We begin with a nanobody modelled against a DsbA family protein from a Flavobacteriales bacterium.

The target: MFQKLTLTLLLAMSFSWLQAQNPVIIYIGDPMCSWCYGFAPEISELKDALPDYEFKLVMGGLRPGGTETNKDLGEFLAHHWKDVEKRTNQPFNYDILKDESLVYDTEPACRAVVVARKMNPEIELDFFKAVQTAFYVDGANMRSVETFISIAQDFGLDTTEYKKLFESEDVRYETNADFQLSSEMGVRGFPSVVIRHDGQLFMVANGYTSSDDLIKTINKVVGSNE

The starting design: QVQLVETGGGLVQAGGSLRLSCAASGNTSSIIAMGWFRQAPGKQRELVAAIESSGGTKYADSVKGRFTISRDNTKGSVYLQMNSLKPEDTAVYYCAAEVTLGGRLPLIYWGRGTQVTVSS

Computed backbone of the complex, before any changes:
């Protein structure tokens, strides 16, 4: 039994052509990107509207290893957050921009989502949105693992395992692999949406785009290749 | 990015043979499998044969025993030897390469195709 199953698994894993043809929605973003936070309702509506599409989230890495603080970015971000709020009605806690100890390194928040994906792929988008809320509404420290452990507990994840994975070299490598995948897809800004159709990639959004406009663009791409 | 160029198509009598070649260029180190698909008029594109970088092969039932896929590691070329050809083998034959981006996003790159016509 084990020998026969092992041979079958090797052959199945070797030929993934049918999987590569399945349609996929690929969302590329960063939890600390304000337009990604503004986009959260639209990408959720898109995912729900197209249940025949597989959904993948890729961490884009807005400022991995970033060293800028509110002294450097605060006035710029205040303007941007107001624009996002005006467009989307997403709530913002502007007191965050007064915190002079805040450093805009976005890698830990991206890694937090990658840990959640590794433990339970089904919660990845919801976890991403919970990290966004923790930052933009609650003003939580995105450089503290305790922030992410608290969110993981709310999702029913094993918090000991979560912390172990968050601190691991394997997950740091996987997080950087997401940044590389974003670059290899030609993504230059966030949020971005790419679809895989018939094994090939098509950029359908570069920046904030409504779910209705996304659906129209996706249908045109799929229809024109038929 | 990967580019694929097919050669070796043409017109052949039933029972005859053809050898298709596919040359890959570009970022070929990311290729995990290569293969041949075909599409006859009014039909969906179907897998004919595939070969992994590890050497494993797969064939459509309709071509087993008649077609052989092989590769030349020196040239990075993939070949399809087609023997005992039948009129139902008439199609455009496409070379394809499977790539997996970031270890988790499989893609297919396609050649332009080469016509194979088998006359009765």
């Amino acid at each position: 039994m084990f020998q026969k199953l092992t041979l079958t698994l090797l052959l199945a894993m070797s030929f993934s052509w049918l999987q590569a043809q399945n349609p996929v929605i690929i969302y590329i973003g960063d939890p600390m990107c304000s337009w990604c936070y503004g986009f959260a309702p639209e990408i959720s509506e898109l995912k729900d509207a197209l249940p025949d599409y597989e959904f993948k989230l890729v961490m884009g890495g807005l400022r991995p290893g970033g060293t800028e603080t509110n002294k450097d970015l605060g006035e710029f971000l205040a303007h941007h957050w107001k624009d996002v709020e005006k467009r989307t009605n997403q709530p913002f806690n502007y007191d965050i921009l007064k915190d002079e100890s805040l450093v805009y390194d976005t890698e830990p928040a991206c890694r937090a989502v990658v840990v959640a994906r590794k433990m339970n792929p089904e919660i990845e988008l919801d976890f991403f949105k919970a990290v966004q809320t923790a930052f933009y509404v609650d003003g939580a420290n995105m450089r503290s693992v305790e922030t992410f452990i608290s969110i993981a507990q709310d999702f029913g994840l094993d918090t000991t395992e979560y912390k172990k994975l968050f601190e691991s070299e394997d997950v740091r490598y996987e997080t950087n692999a997401d940044f590389q995948l974003s670059s290899e897809m030609g993504v230059r800004g966030f949020p971005s949406v790419v679809i895989r159709h018939d094994g090939q990639l098509f950029m359908v959004a570069n920046g904030y785009t409504s779910s209705d406009d996304l659906i129209k663009t996706i249908n045109k791409v799929v229809g024109s290749n038929e | 990015q990967v580019q694929l160029v097919e050669t070796g198509g043409g017109l052949v009598q039933a029972g005859g043979s053809l050898r298709l070649s596919c040359a890959a260029s570009g970022n070929t180190s990311s290729i995990i499998a290569m293969g041949w698909f075909r599409q006859a008029p009014g039909k969906q594109r179907e897998l004919v044969a595939a070969i992994e970088s590890s050497g494993g092969t797969k064939y459509a039932d309709s071509v087993k025993g008649r077609f052989t896929i092989s590769r030349d590691n020196t040239k990075g070329s993939v070949y399809l030897q087609m023997n005992s050809l039948k009129p139902e083998d008439t199609a455009v034959y496409y070379c394809a390469a499977e790539v997996t981006l970031g270890g988790r996003l499989p893609l297919i790159y396609w050649g332009r195709g080469t016509q194979v016509t088998v006359s009765s």

All structures and outcomes here are computed, and none has been checked by experiment. Numbering runs sequentially along each chain, without an antibody scheme, and every change is in the binder.

The nanobody leans mainly on its CDR3 loop. Its Leu105 nestles among the target's Ile26, Leu181, Met185 and Leu201, while Arg104 forms a salt bridge with target Asp178. Binder Glu98 and Ile108 rest against target Trp17, and the loop's backbone hydrogen-bonds to target Arg196 and Gly199.

## Mutant 1

We change Glu98Arg and Leu101Gln, and the mutant ranks worse than the start. Glu98 lay against target Trp17 and Leu101 against target Leu181; now the binder cannot be placed reliably. Either reversing a charge or making a hydrophobic contact polar could be responsible.

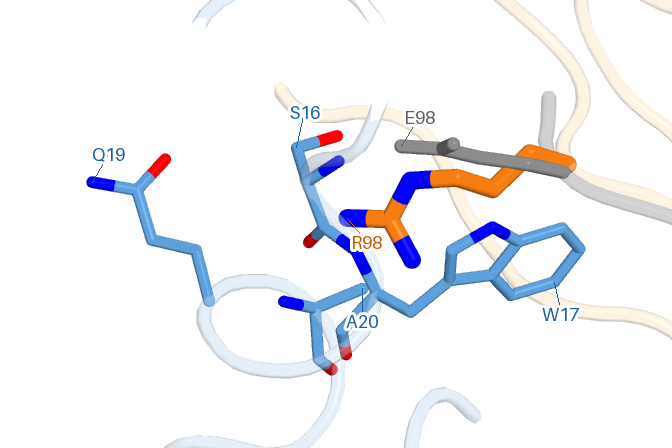
Glu98Arg is overlaid on the earlier pose, old side chain gray and new orange, with target Ser16, Trp17, Gln19 and Ala20 in blue. Throughout, dashed lines are the polar contacts of just the one model drawn; the text follows the consensus of the predictions, so the two can differ.

## Mutant 2

Met34Val with Ile108Tyr also ranks worse than the start. Met34 had no lasting target contact, whereas Ile108 touched target Trp17 and paired backbones with Gly199. A tyrosine ring may be too bulky there, though we have no dependable pose to check.

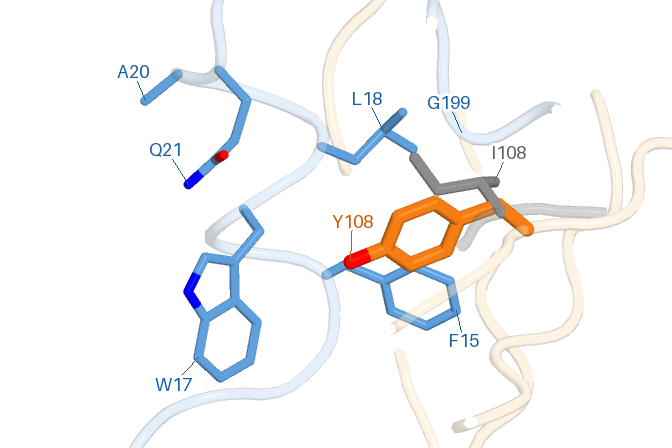
Ile108Tyr appears beside target Phe15, Trp17, Ala20, Gln21 and Gly199.

## Mutant 3

Next come Ala96Tyr and Ala97Tyr, which rank worse, so we keep the start. Neither alanine, at the base of CDR3, steadily touched the target, yet the binder's placement becomes uncertain. Perhaps two large rings disturb the loop's footing.

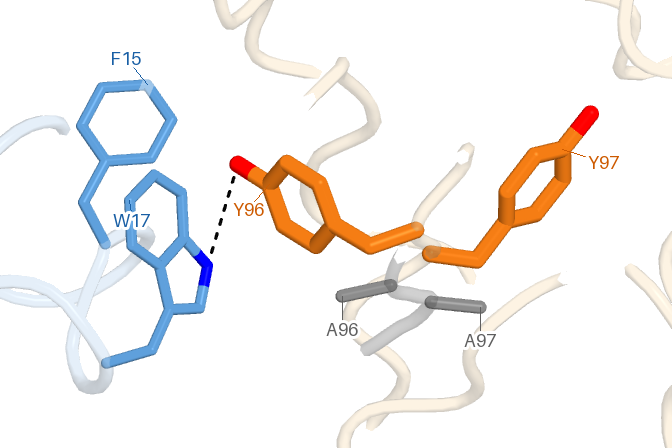
Ala96Tyr and Ala97Tyr are drawn with target Phe15 and Trp17.

## Mutant 4

With Gly102Tyr and Leu105Ile, the ranking is about level with the start. Where glycine grazed a target helix, tyrosine lies along its Ala177, Gln180, Leu181 and Glu184, hydrogen-bonding to the last. Ile105 keeps target Ile26 and Leu181 but trades Met185 and Leu201 for Lys56, and binder Trp110 leaves target Gln200. Gains and losses may cancel, and neither change is kept.

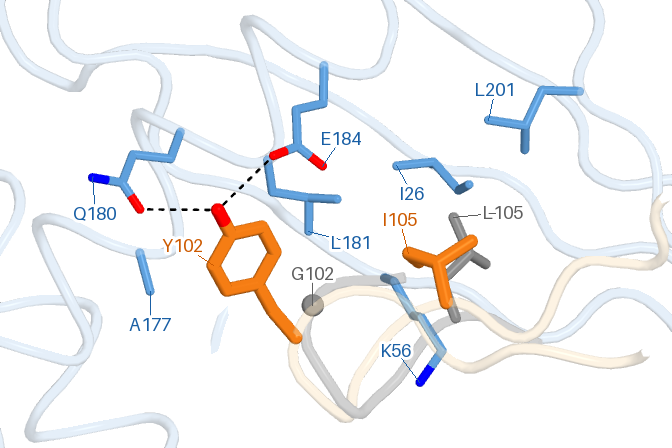
Gly102Tyr and Leu105Ile appear with target Ile26, Lys56, Leu181, Glu184 and Leu201.

## Mutant 5

Ala33Ser and Pro106Leu together rank better than the start. Ser33, in CDR1, now meets target Trp17. Leu106 preserves proline's backbone hydrogen bond to target Arg196 and adds contact with Ser16, Gln19 and Ala20.

The binder shifts: its Glu98 gains a hydrogen bond to the target Trp17 backbone, Leu101 reaches target Glu184, and Leu105 leaves target Leu181. Fuller coverage of the Trp17 helix plausibly helps, though we cannot credit either change alone. This is now the best design so far.

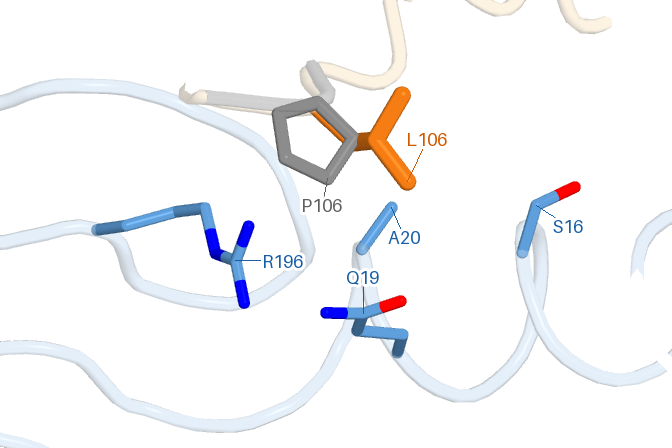
Pro106Leu is shown with target Ser16, Gln19, Ala20 and Arg196.

## Mutant 6

Adding Thr57Ser and Glu98Asp gives a worse ranking than mutant 5. Position 57 has no steady contact either way. Glu98 hydrogen-bonded to target Ser16 and the Trp17 backbone, while aspartate only brushes Leu18. The pose moves, and binder Ser33, Leu105 and Leu106 lose target Trp17, Leu201 and Ala20, respectively. Aspartate keeps the charge but is one carbon shorter, which suggests that reach matters.

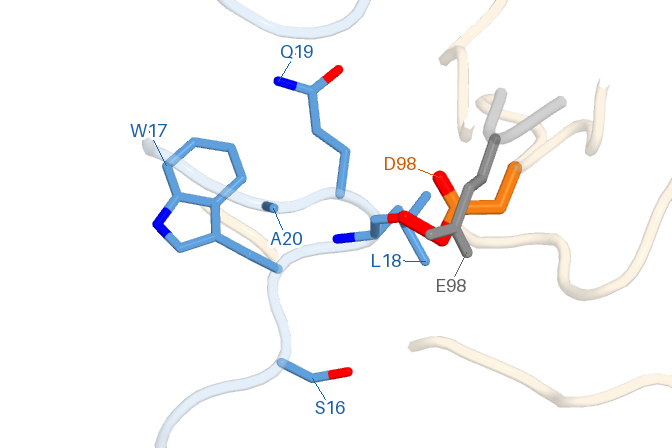
Glu98Asp appears alongside target Ser16, Trp17 and Leu18.

## Mutant 7

Ser33Ala plus Gly35Leu ranks far worse than mutant 5. Ser33 rested on target Trp17 and Gly35 skimmed it; afterwards no trustworthy pose emerges. Since the start held a pose with Ala33, we might suspect leucine of crowding the tryptophan, though losing serine may also cost something.

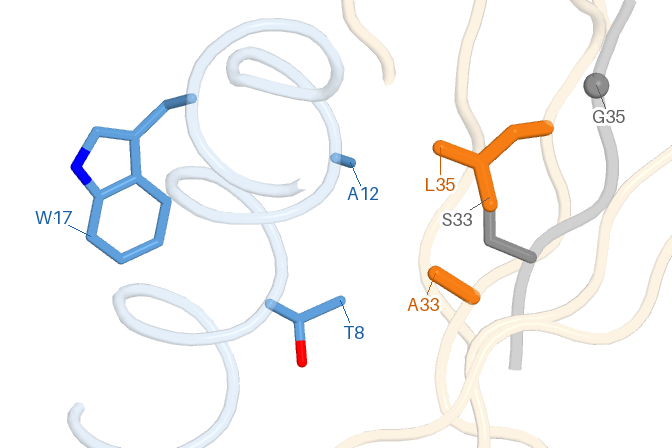
Ser33Ala and Gly35Leu are shown with target Thr8, Ala12 and Trp17.

## Mutant 8

For Ala50Trp with Leu106Met, the ranking is again far worse than mutant 5. Ala50 sat at the edge of target Trp17, and Leu106 lay along the same helix. The new arrangement is unresolved, so crowding by tryptophan and a looser fit from flexible methionine both remain possible.

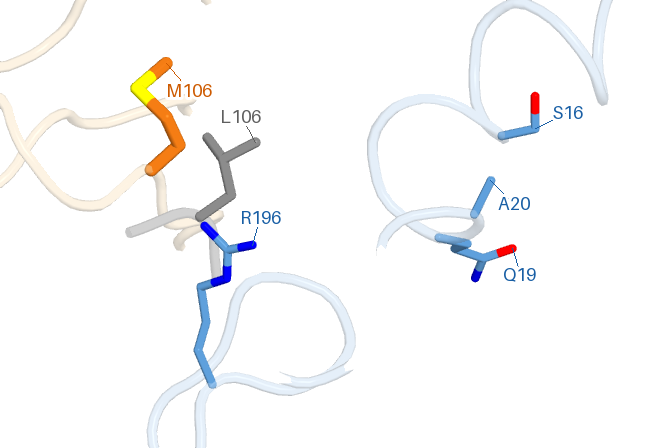
Leu106Met is drawn near target Ser16, Gln19, Ala20 and Arg196.

## Mutant 9

Now we try Lys58Glu and Gly102Ser, and the pair ranks better than mutant 5. In CDR2, lysine simply touched target Ser14; glutamate hydrogen-bonds to its side chain and backbone and also meets Met13. Ser102 turns a glancing contact into side-chain and backbone hydrogen bonds with target Glu184.

Binder Arg104 settles against target Ala177 and Asp178, releasing Leu57, while binder Leu101 and Leu105 lose target Glu184 and Lys56. The new hydrogen bonds may outweigh those losses. We carry both changes forward.

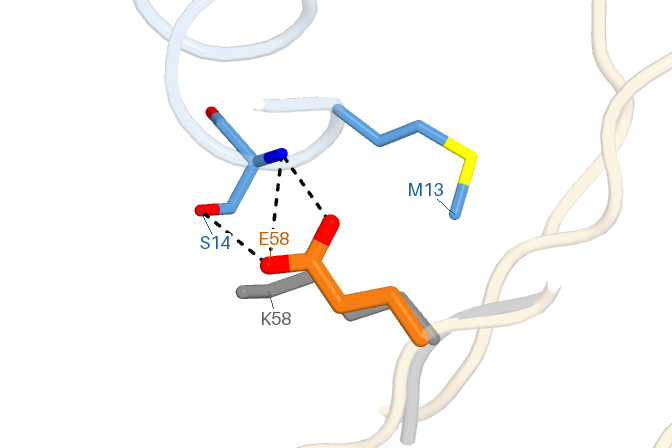
Lys58Glu appears with target Met13 and Ser14.

## Mutant 10

Arg104His and Ile108Leu rank far worse than mutant 9. Arg104 supplied the salt bridge to target Asp178, and Ile108 fitted among target Trp17, Ala20, Gln21 and Gly199. No reliable placement remains. Shorter, mostly neutral histidine would probably lose the bridge, and leucine's different branching may fit poorly.

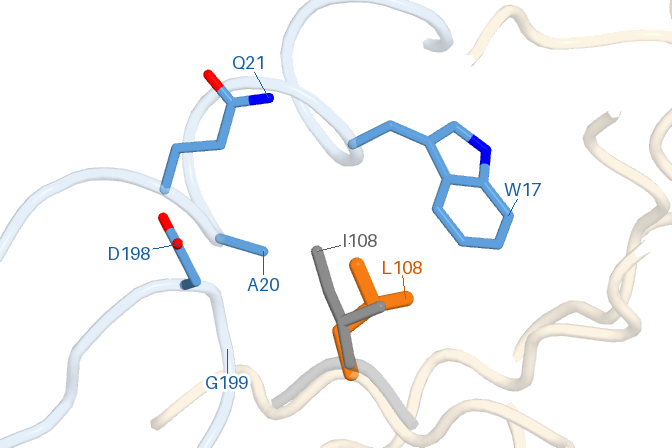
Ile108Leu is shown among target Trp17, Ala20, Gln21, Asp198 and Gly199.

## Mutant 11

Combining Ile32Thr with Gly103Arg makes the ranking far worse than mutant 9. Neither position steadily contacts the target, before or after. Binder Ser102 gains target Leu181, but Arg104 loses its hydrogen bond to target Ala177 and its snug fit against Ala177 and Asp178. An indirect effect on the loop is possible, but the contacts hardly explain so large a drop.

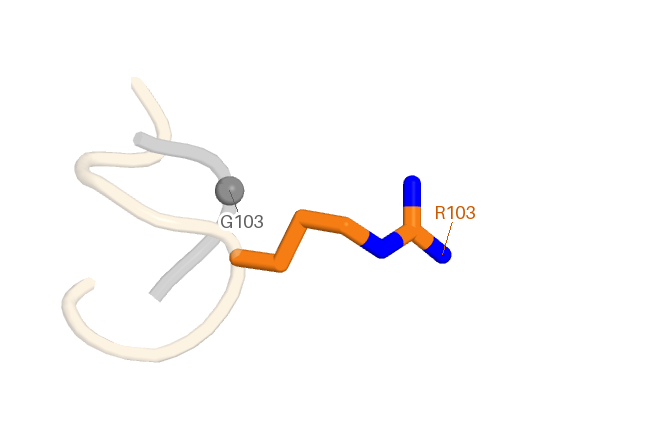
Gly103Arg is shown with no target residue near enough to draw.

## Mutant 12

Thr100Pro with Gly103Ala ranks better than mutant 9, becoming the best design so far. Again, neither the old nor the new residues hold a target contact. Binder Leu101 regains target Glu184, Ser102 exchanges its side-chain bond to Glu184 for contact with Leu181, and Arg104 leaves target Ala177 while its backbone bonds to Lys56.

These trades offer no clear explanation. Proline and alanine may steady the loop by restricting its backbone, with alanine sparing position 103 the bulk and charge of arginine.

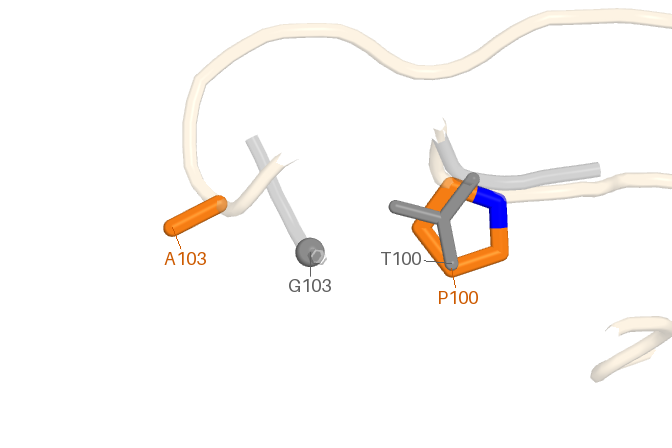
Thr100Pro and Gly103Ala appear without any target residue in drawing range.

## Mutant 13

When we make Ala96Tyr and Ile108Leu, the result ranks far worse than mutant 12. Ala96 by now touches target Trp17, as does Ile108, and replacing them leaves the pose in doubt. Each change has appeared in another losing pair, suggesting a tight fit around the tryptophan, but neither is tested alone.

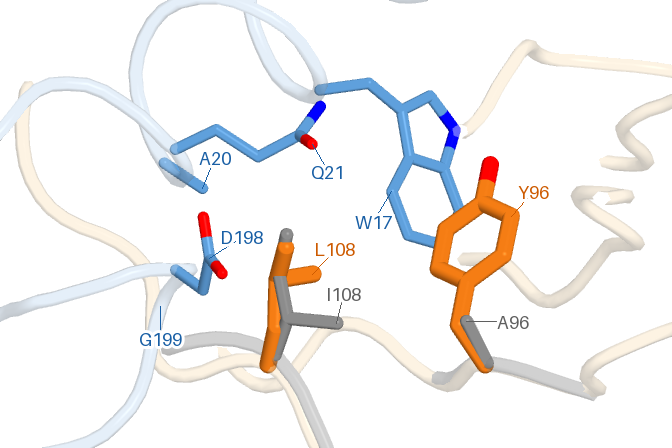
Ala96Tyr and Ile108Leu are overlaid on the earlier pose beside target Trp17, Ala20, Gln21 and Gly199.

## Mutant 14

Ser102Val and Leu107Met rank far worse than mutant 12. Ser102 touched target Leu181 and Leu107 touched target Leu201; the mutant has no credible pose. Branched valine might strain the loop, or methionine might fit less snugly.

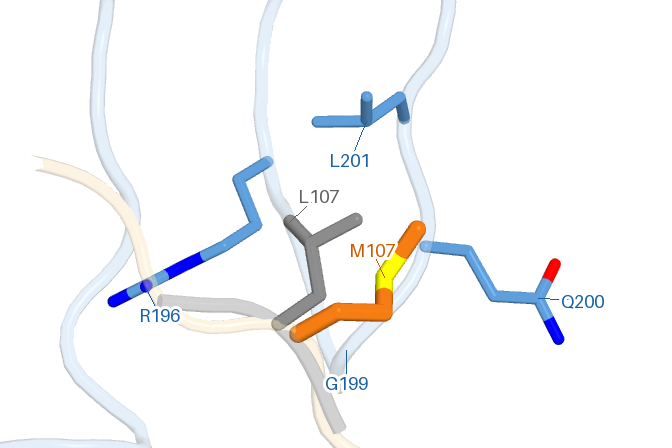
Leu107Met is drawn with target Arg196, Gly199, Gln200 and Leu201.

## The design and its target

Mutant 12 is the overall best, ranking far better than the start, with a confidently predicted interface. It carries Ala33Ser, Lys58Glu, Thr100Pro, Gly102Ser, Gly103Ala and Pro106Leu.

Its sequence: QVQLVETGGGLVQAGGSLRLSCAASGNTSSIISMGWFRQAPGKQRELVAAIESSGGTEYADSVKGRFTISRDNTKGSVYLQMNSLKPEDTAVYYCAAEVPLSARLLLIYWGRGTQVTVSS

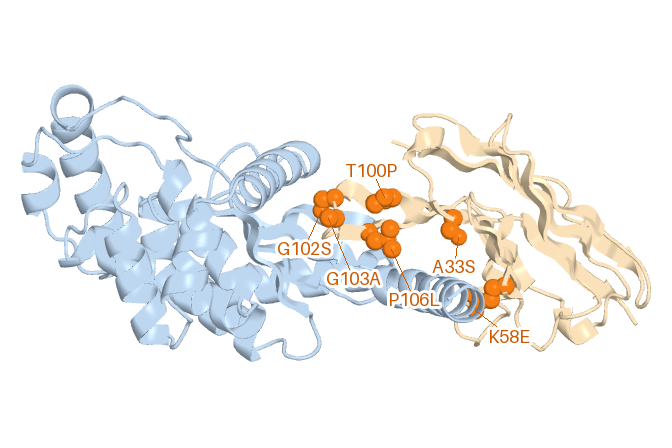
The whole final complex shows the target in pale blue and the binder in pale orange, with changed side chains as orange spheres.

So what does this target want? Because changes come in pairs, our answers for single positions are inferences. The predictions favor a close enclosure for target Trp17, built from the binder's small Ser33, Ala50 and Ala96, aromatic Phe37 and branched Ile108. Along that helix, they favor long hydrogen-bond acceptors, Glu58 for target Ser14 and Glu98 for target Ser16, with Leu106 covering target Ala20.

Elsewhere, they favor a long positive side chain at 104 for target Asp178, leucines at 105 and 107 against target Leu201, and Leu101 with small Ser102 beside target Leu181. The backbone at 106 and 108 bonds to target Arg196 and Gly199, in a loop perhaps steadied by Pro100 and Ala103. The predictions argue against bulk at 35, 50 or 96, a shortened or positive residue at 98, arginine at 103, and even modest reshaping of Ile108.